# An antibody Fv against the loop and helix surface of DnaA

The surface covered by this binder lay on the chromosomal replication initiator protein DnaA from Pseudomonadota. It comprised a loop rich in charged side chains, the helix following that loop, and a few residues at the N-terminus.

Target sequence: MAKSVVSIASEIDGFMKKETMTVWTLPWSQLYVVADRERIKEAFQNDLRSALKAQALEITYGTNAVTIHRDSIFQPREWKP

Starting antibody Fv: VH: QVQLQESGPGLVKPSETLSLTCTVSGFSMKEYYLHWVRQAPGKGLEWLGVIYPLGTTYYNTPFTSRLTISVDTSKNQFSLKLSSVTAADTAVYYCARESDETIDHWGQGTLVTVSS VL: EIVLTQSPDFQSVTPKEKVTITCRASQSVEIFVHWYQQKPDQSPKLLIKHASKLMSGIPSRFSGSGSGTDFTLTINSLEAEDAATYYCQQDLTDDETFGQGTKLEIK

The predicted pose of the binder on its target:
């Protein structure tokens, strides 16, 4: 029943590739579905972040939504006041 | 068959570090969350902490400064170190596996006595 | 920290009677309470997870209910082998906690 974070990260990577997404913003309810979990605690979030980094993905756990992106493809822009 | 077995010294001197190892078999440590729980003689269960497959840990708040949980997947082992022990740390120590979001298997427990 | 308070601390019970044990959380834990049985000199055994899901191999005389802050473990028609200490546990939060335990003895 329980998916490993490595398996979850692989499924996320595959889905984003299939949908040609470099940024995926999803509601929290969808993260519960993908993770197949009834609770997503801070320690789980940190462990999943580590698994996603192995796929060159970064995750941000916002209050409203969760965002997953391919960090390596974005051009940083300098702050210009 | 899922098995967890605690091992380590049964006697530890005050102010020293309590060190225990849990050896697992019948499952992959890479797929399950692993807990330490203790029980002082005649008392209830006290959760100590958890280690996740990629090394993330979470410790019970009063123990955050003294407790370290670590894993060695090549040896099928995970460990507990509790520093600066006192008589209050005398307990049976259990390692346990979490599956399907709850602890489903426990080791036999090992008694550790803190005494001069 | 979420404190779980069980009632009663101890109960002496006649076989075949209905036994009710309660667990009250200091704040809502939704449905994330689990019940364990611990017989003397044994490791704990999971009976019920997520308030009401009876684990495989556990006799149907055990049941659980509740959500939020108030949870109940019920043993319908107590058997002699049910003499043990029972613990509730919450794991809604990363900082997990156990109740203090309820010891059942047979009269």

All structures and binding effects described here came from computation, not from experiment. Binder residues carry HC for heavy chain or LC for light chain, and residues without either label belong to DnaA. Numbering runs sequentially along each chain rather than following an antibody scheme.

In the starting model, CDR-H2 lay against the target helix from A43 to A51. CDR-H1, CDR-H3, CDR-L1 and CDR-L3 gathered around the loop bearing R37, E38, R39 and K41. Each candidate made one swap in the working design, meaning the best design up to that point, and was compared with it.

## CDR-H2 against the helix

The first candidate was HC T56→A. The threonine had rested against A43 and D47, hydrogen bonding to both the backbone and side chain of D47. The candidate was inferior by the score. Alanine still touched D47 but made neither bond, so the missing hydroxyl probably explained the loss. A new hydrogen bond from HC D100 to the M1 backbone did not make up for it.

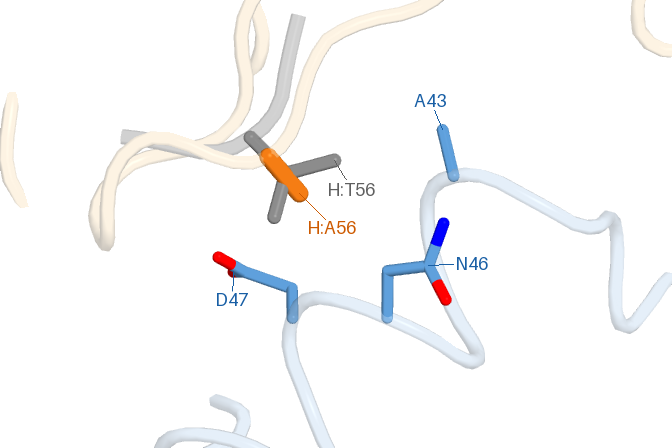
HC T56→A, with the old side chain in gray, the new one in orange, and target residues A43, N46 and D47 in blue. In every panel, a dashed line is a polar contact in that particular model; the discussion ignores those that don't recur across predictions.

Next door, HC G55→D replaced a glycine that only grazed D47. This swap proved superior by the score and entered the working design. Aspartate made scarcely any contact with D47 either, so the contacts did not explain the gain.

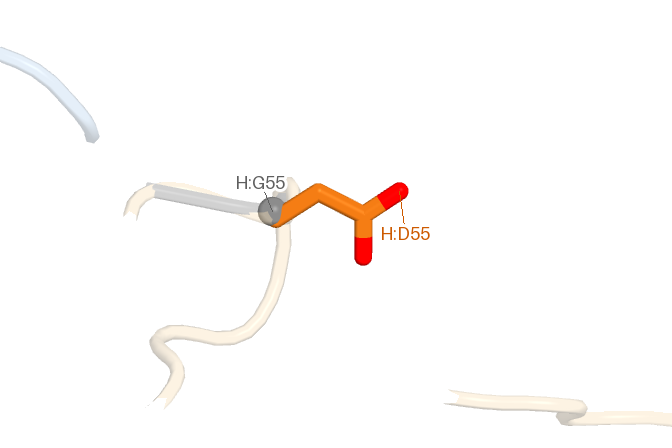
HC G55→D, with no target residue near enough to be drawn.

HC Y58→L exchanged a tyrosine that leaned on A43. By the score, the result was far inferior. Leucine still reached A43, but HC Y52 lost its contact with F44, HC T56 its contact with A43, and HC Y33 its hydrogen bond to R37. The ring may have helped to hold these other binder residues in place.

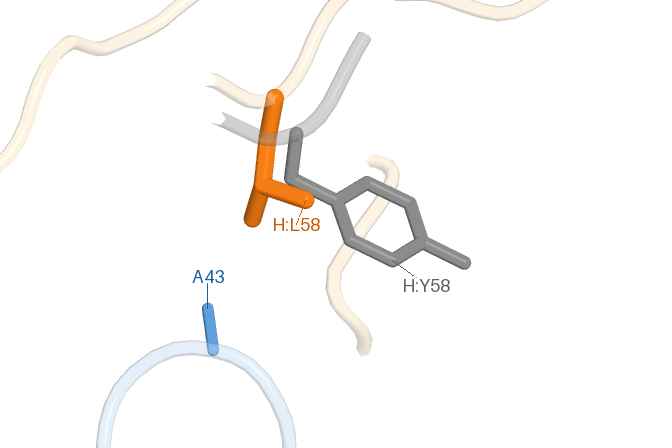
HC Y58→L beside target residue A43.

In HC Y52→V, the residue replaced was a tyrosine spanning A43, F44 and D47. This candidate was inferior by a wide margin. Valine only brushed A43. HC L54 lost its contact with V5 and its backbone hydrogen bond to D47, while HC Y33 switched its hydrogen bond from R37 to D47. HC P53 now touched D47 and HC Y58 bonded to N46, but these additions apparently could not replace a broad ring lying across the helix.

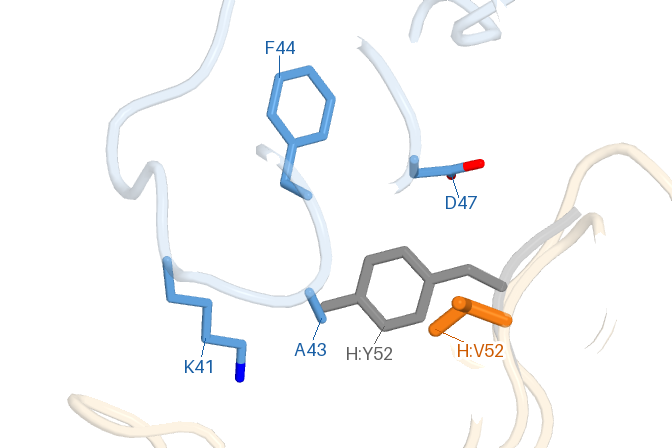
HC Y52→V with target residues K41, A43, F44 and D47.

## The interface around E38, D47 and K41

LC H50→E altered a CDR-L2 histidine that sat against E38. The score was about level, and the histidine stayed. The new glutamate placed a negative charge near E38, and HC E101 also came close to that like charge. Such pairs usually repel, but exposure to water may have softened the effect.

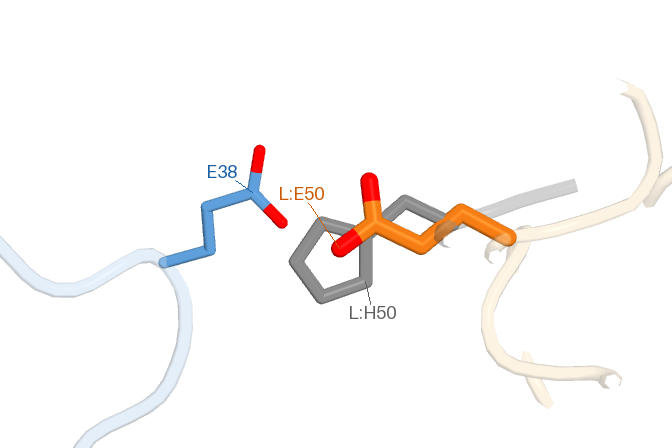
LC H50→E next to target residue E38.

Back at the helix, HC T56→H replaced the threonine that contacted A43 and D47 and hydrogen bonded to the latter. It came out far inferior by the score. Histidine touched N46 and D47, but its hydrogen bonds went to S50 and the N46 backbone. HC Y58 gained a bond to N46 and LC D94 a contact with A43, whereas HC L54 lost its packing against D47 and HC Y33 its bond to R37. The larger ring seemed to disrupt the fit around D47, for which the new bonds were a poor substitute.

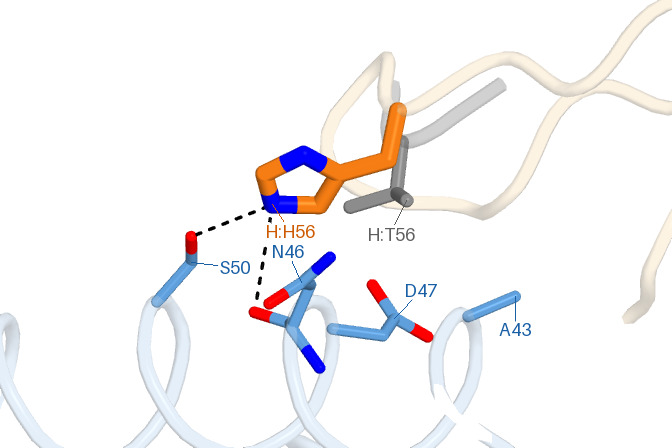
HC T56→H among target residues A43, N46, D47 and S50.

The swap LC T93→N concerned a CDR-L3 threonine with only a glancing contact to K41. The candidate was superior by the score and became the working design, which now held both HC D55 and LC N93. Asparagine remained just as marginal to K41, but HC D100 gained a hydrogen bond to the M1 backbone. That bond may have contributed, although it had also appeared in the inferior HC T56→A candidate.

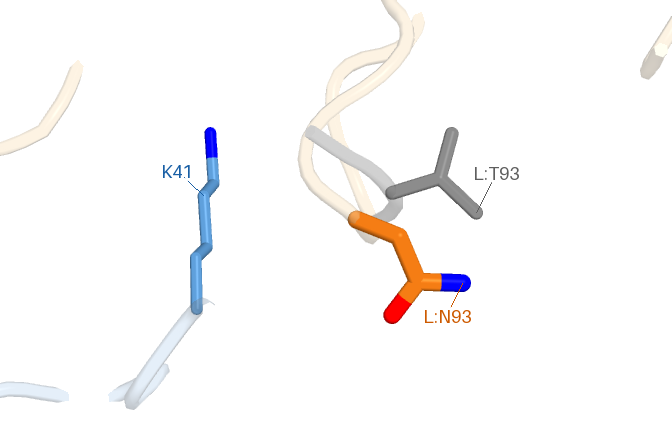
LC T93→N near target residue K41.

HC I103→L changed a CDR-H3 residue with no consistent contact to DnaA. The score placed it far inferior to the working design. Leucine made no stable contact either, and the only addition was a salt bridge from HC E98 to R37. The contacts left the loss unexplained, though different side-chain branching might have disturbed the support for CDR-H3.

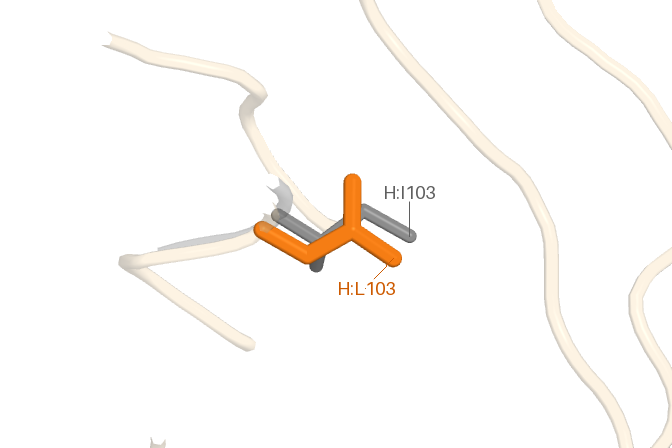
HC I103→L, with no target residue within drawing distance.

## Contacts at R39 and along the helix

LC D91→E lengthened an aspartate that formed a salt bridge with R39 and used its own backbone to hydrogen bond to R39 and K41. The outcome was far inferior by the score. Glutamate paired with K41 instead, and those backbone bonds disappeared. HC E101 also lost its salt bridge and its own backbone's bond to R39, and HC T56 lost a backbone bond to D47. LC L92 gained a backbone bond to R39 and LC H50 a contact with E38. Even so, one extra methylene had left R39 without either salt bridge, the likely source of the loss.

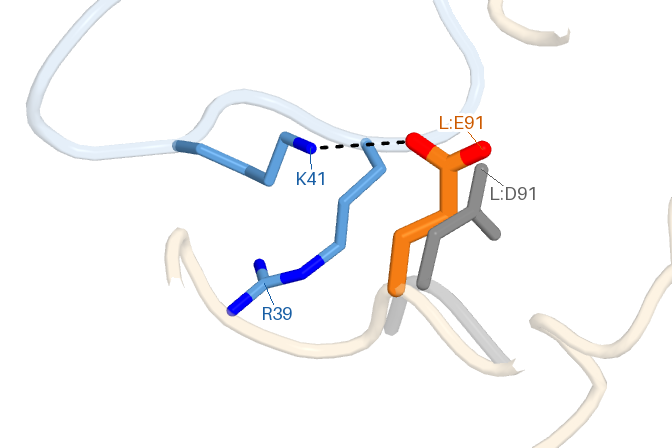
LC D91→E with target residues R39 and K41.

HC T56→V put a methyl in place of the hydroxyl on the threonine that lay against A43 and hydrogen bonded to D47. This too was greatly inferior by the score. Valine fitted against A43, N46 and D47 but formed no hydrogen bonds. Because valine and threonine have nearly the same shape, this was the clearest suggestion that bonding to D47 mattered. Alanine and histidine had forfeited it as well.

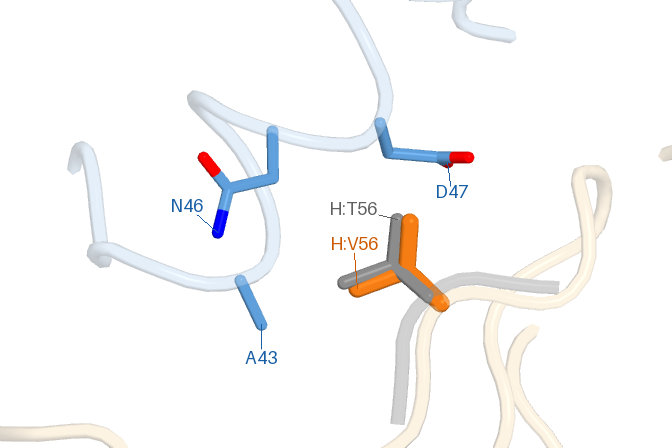
HC T56→V against target residues A43, N46 and D47.

In CDR-L1, LC F32→S replaced a phenylalanine that covered E38 and R39. The candidate scored as far inferior. Its position on DnaA could not be predicted reliably, so no new contacts could be assigned. A plausible reading was that serine was too small to cover the hydrocarbon stems of those charged side chains.

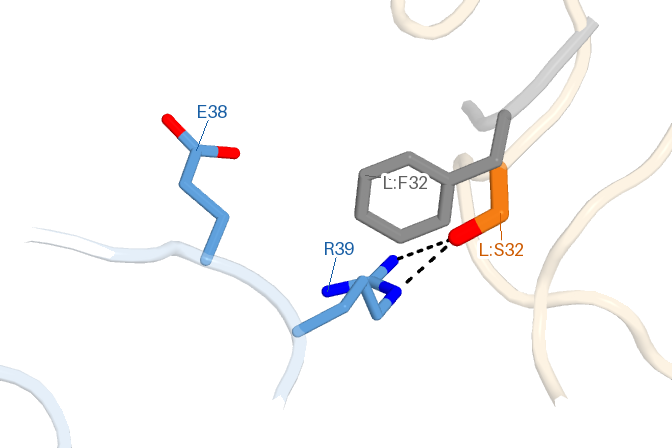
LC F32→S with target residues E38 and R39.

HC E101→Q neutralized a CDR-H3 glutamate that lay against R37 and E38, hydrogen bonded to the backbone of E38 and R39, and held R39 through a salt bridge and its own backbone. By the score it was far inferior. Glutamine kept the hydrogen bonds and the R37 contact, and LC H50 gained a bond to E38. The salt bridge and the packing against E38 were gone, suggesting that hydrogen bonds could not stand in for the charge.

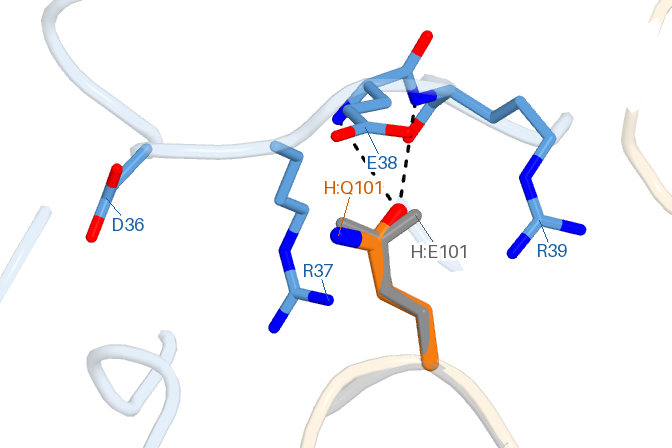
HC E101→Q alongside target residues D36, R37, E38 and R39.

## CDR-L3 at the start of the helix

LC D94→L replaced an aspartate that touched K41 and E42 and hydrogen bonded to the backbone of E42 and A43, while sitting near the negative charge of E42. The swap was inferior by a large margin, and the model gave no dependable placement for the complex. Backbone NH groups at the start of a helix often need an acceptor, a role that aspartate probably filled and a leucine side chain could not.

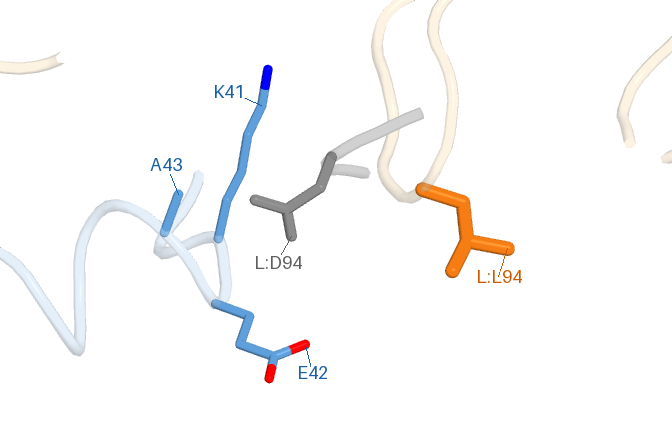
LC D94→L laid onto the earlier design's pose, with target residues K41, E42 and A43.

LC D94→G removed the side chain of that same aspartate beside K41, E42 and A43. Again the candidate was far inferior by the score, and its binding geometry was uncertain. Since glycine fared poorly too, leucine's bulk was unlikely to be the whole explanation. The bonds to the target backbone seemed to outweigh any repulsion from E42.

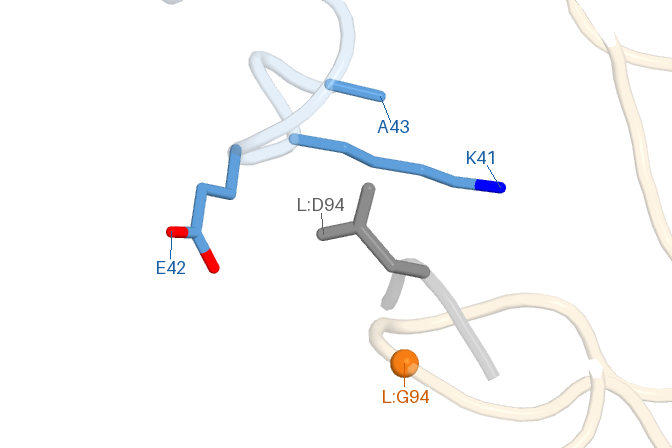
LC D94→G with target residues K41, E42 and A43.

LC N93→G revisited the asparagine that lightly touched K41. It was neither clearly superior nor inferior by the score, so asparagine was retained. Glycine hydrogen bonded to K41 through its backbone. The earlier gain at this position may therefore have come from removing the branched threonine, which restricts the backbone more than either replacement.

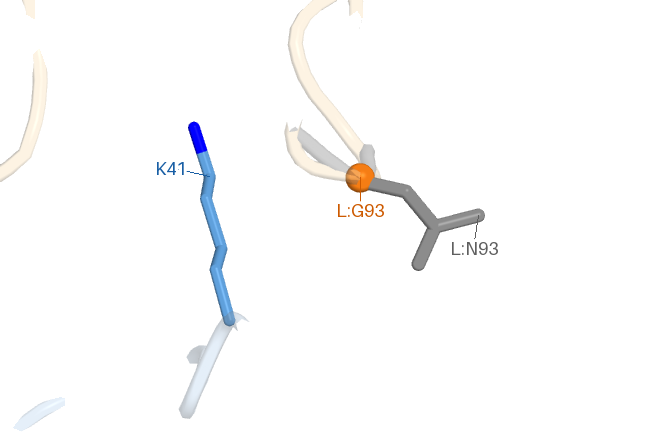
LC N93→G beside target residue K41.

## The heavy chain around R37

HC E101→T shortened the glutamate that ran along R37 and E38, bonded to the loop backbone and paired with R39. The score marked this candidate as inferior. Threonine only skimmed E38 and R39. Packing was lost between HC Y33 and R37 and between HC T56 and D47, as was the HC D100 bond to M1. Meanwhile, HC E31 reached M1, and HC Y58 touched A43 and bonded to E42. As with glutamine, the missing salt bridge was a likely cost, and the new contacts may have been why the penalty was smaller here.

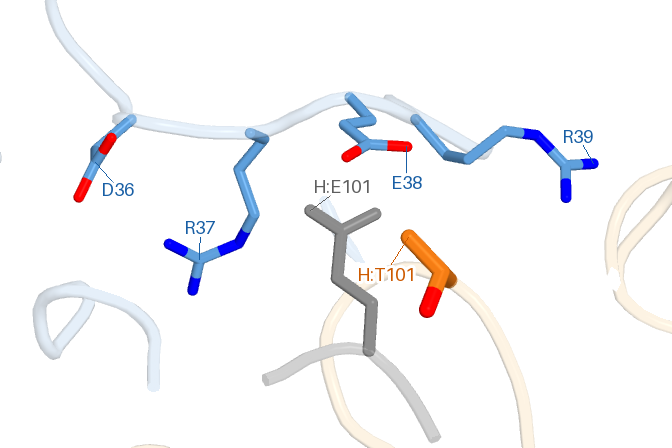
HC E101→T with target residues D36, R37, E38 and R39.

In CDR-H1, HC Y33→E replaced a tyrosine that rested on R37 and hydrogen bonded to it. This candidate was superior by the score and became the working design. Glutamate formed a salt bridge with R37, while HC E31 gained contact with S4 and LC D94 lost its packing against K41. Giving the arginine an oppositely charged partner probably accounted for the improvement.

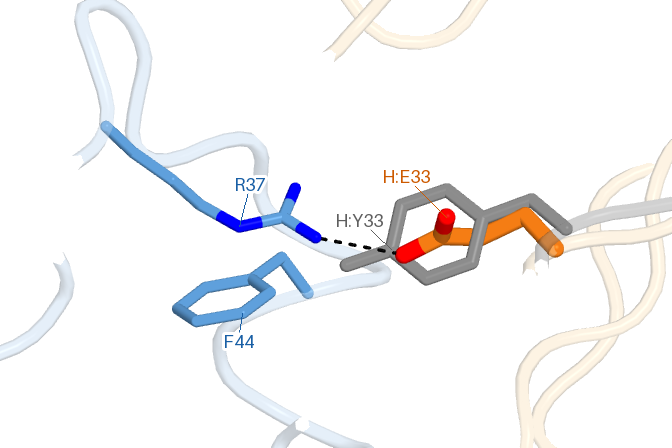
HC Y33→E with target residues R37 and F44.

## The interface as a whole

The best design carried HC Y33→E + HC G55→D + LC T93→N and was far superior to the start by the score. Its interface was predicted with confidence.

Final sequence: VH: QVQLQESGPGLVKPSETLSLTCTVSGFSMKEYELHWVRQAPGKGLEWLGVIYPLDTTYYNTPFTSRLTISVDTSKNQFSLKLSSVTAADTAVYYCARESDETIDHWGQGTLVTVSS VL: EIVLTQSPDFQSVTPKEKVTITCRASQSVEIFVHWYQQKPDQSPKLLIKHASKLMSGIPSRFSGSGSGTDFTLTINSLEAEDAATYYCQQDLNDDETFGQGTKLEIK

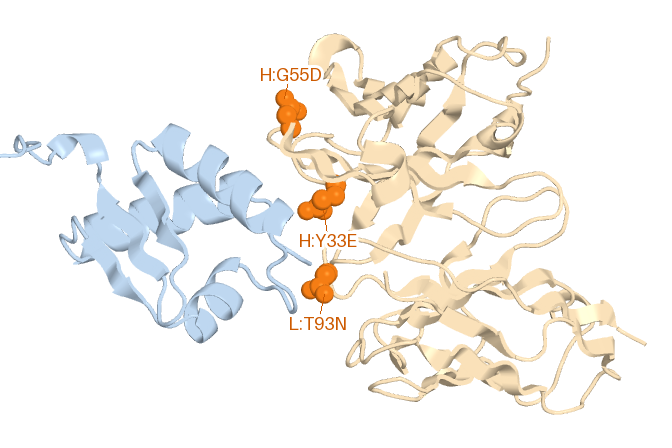
The whole final complex, with DnaA in pale blue, the binder in pale orange, and side chains that differ from the start as orange spheres.

At the target loop, the predictions favored acidic partners for the basic residues: HC E33 for R37, and both HC E101 and LC D91 for R39. LC E96 paired with K41, although it was never varied. Reach appeared to matter along with charge, since LC position 91 favored aspartate over glutamate. An aromatic ring at LC F32 suited the surface of E38 and R39.

Along the helix, the predictions favored an acceptor at LC D94 for the backbone of E42 and A43, a broad ring at HC Y52, and a small hydroxyl-bearing side chain at HC T56 for D47. HC L54, also never varied, covered V5, S50 and A51. Residues with little direct contact counted too: the models preferred HC D55, HC Y58 and HC I103 to the alternatives tried, and asparagine or glycine to threonine at LC position 93.

For predicted binding, the changes to avoid were shrinking the aromatic residues at HC Y52, HC Y58 and LC F32, removing the salt bridges to R39, and giving up hydrogen bonds to D47 or the start of the helix, even through swaps that looked chemically conservative.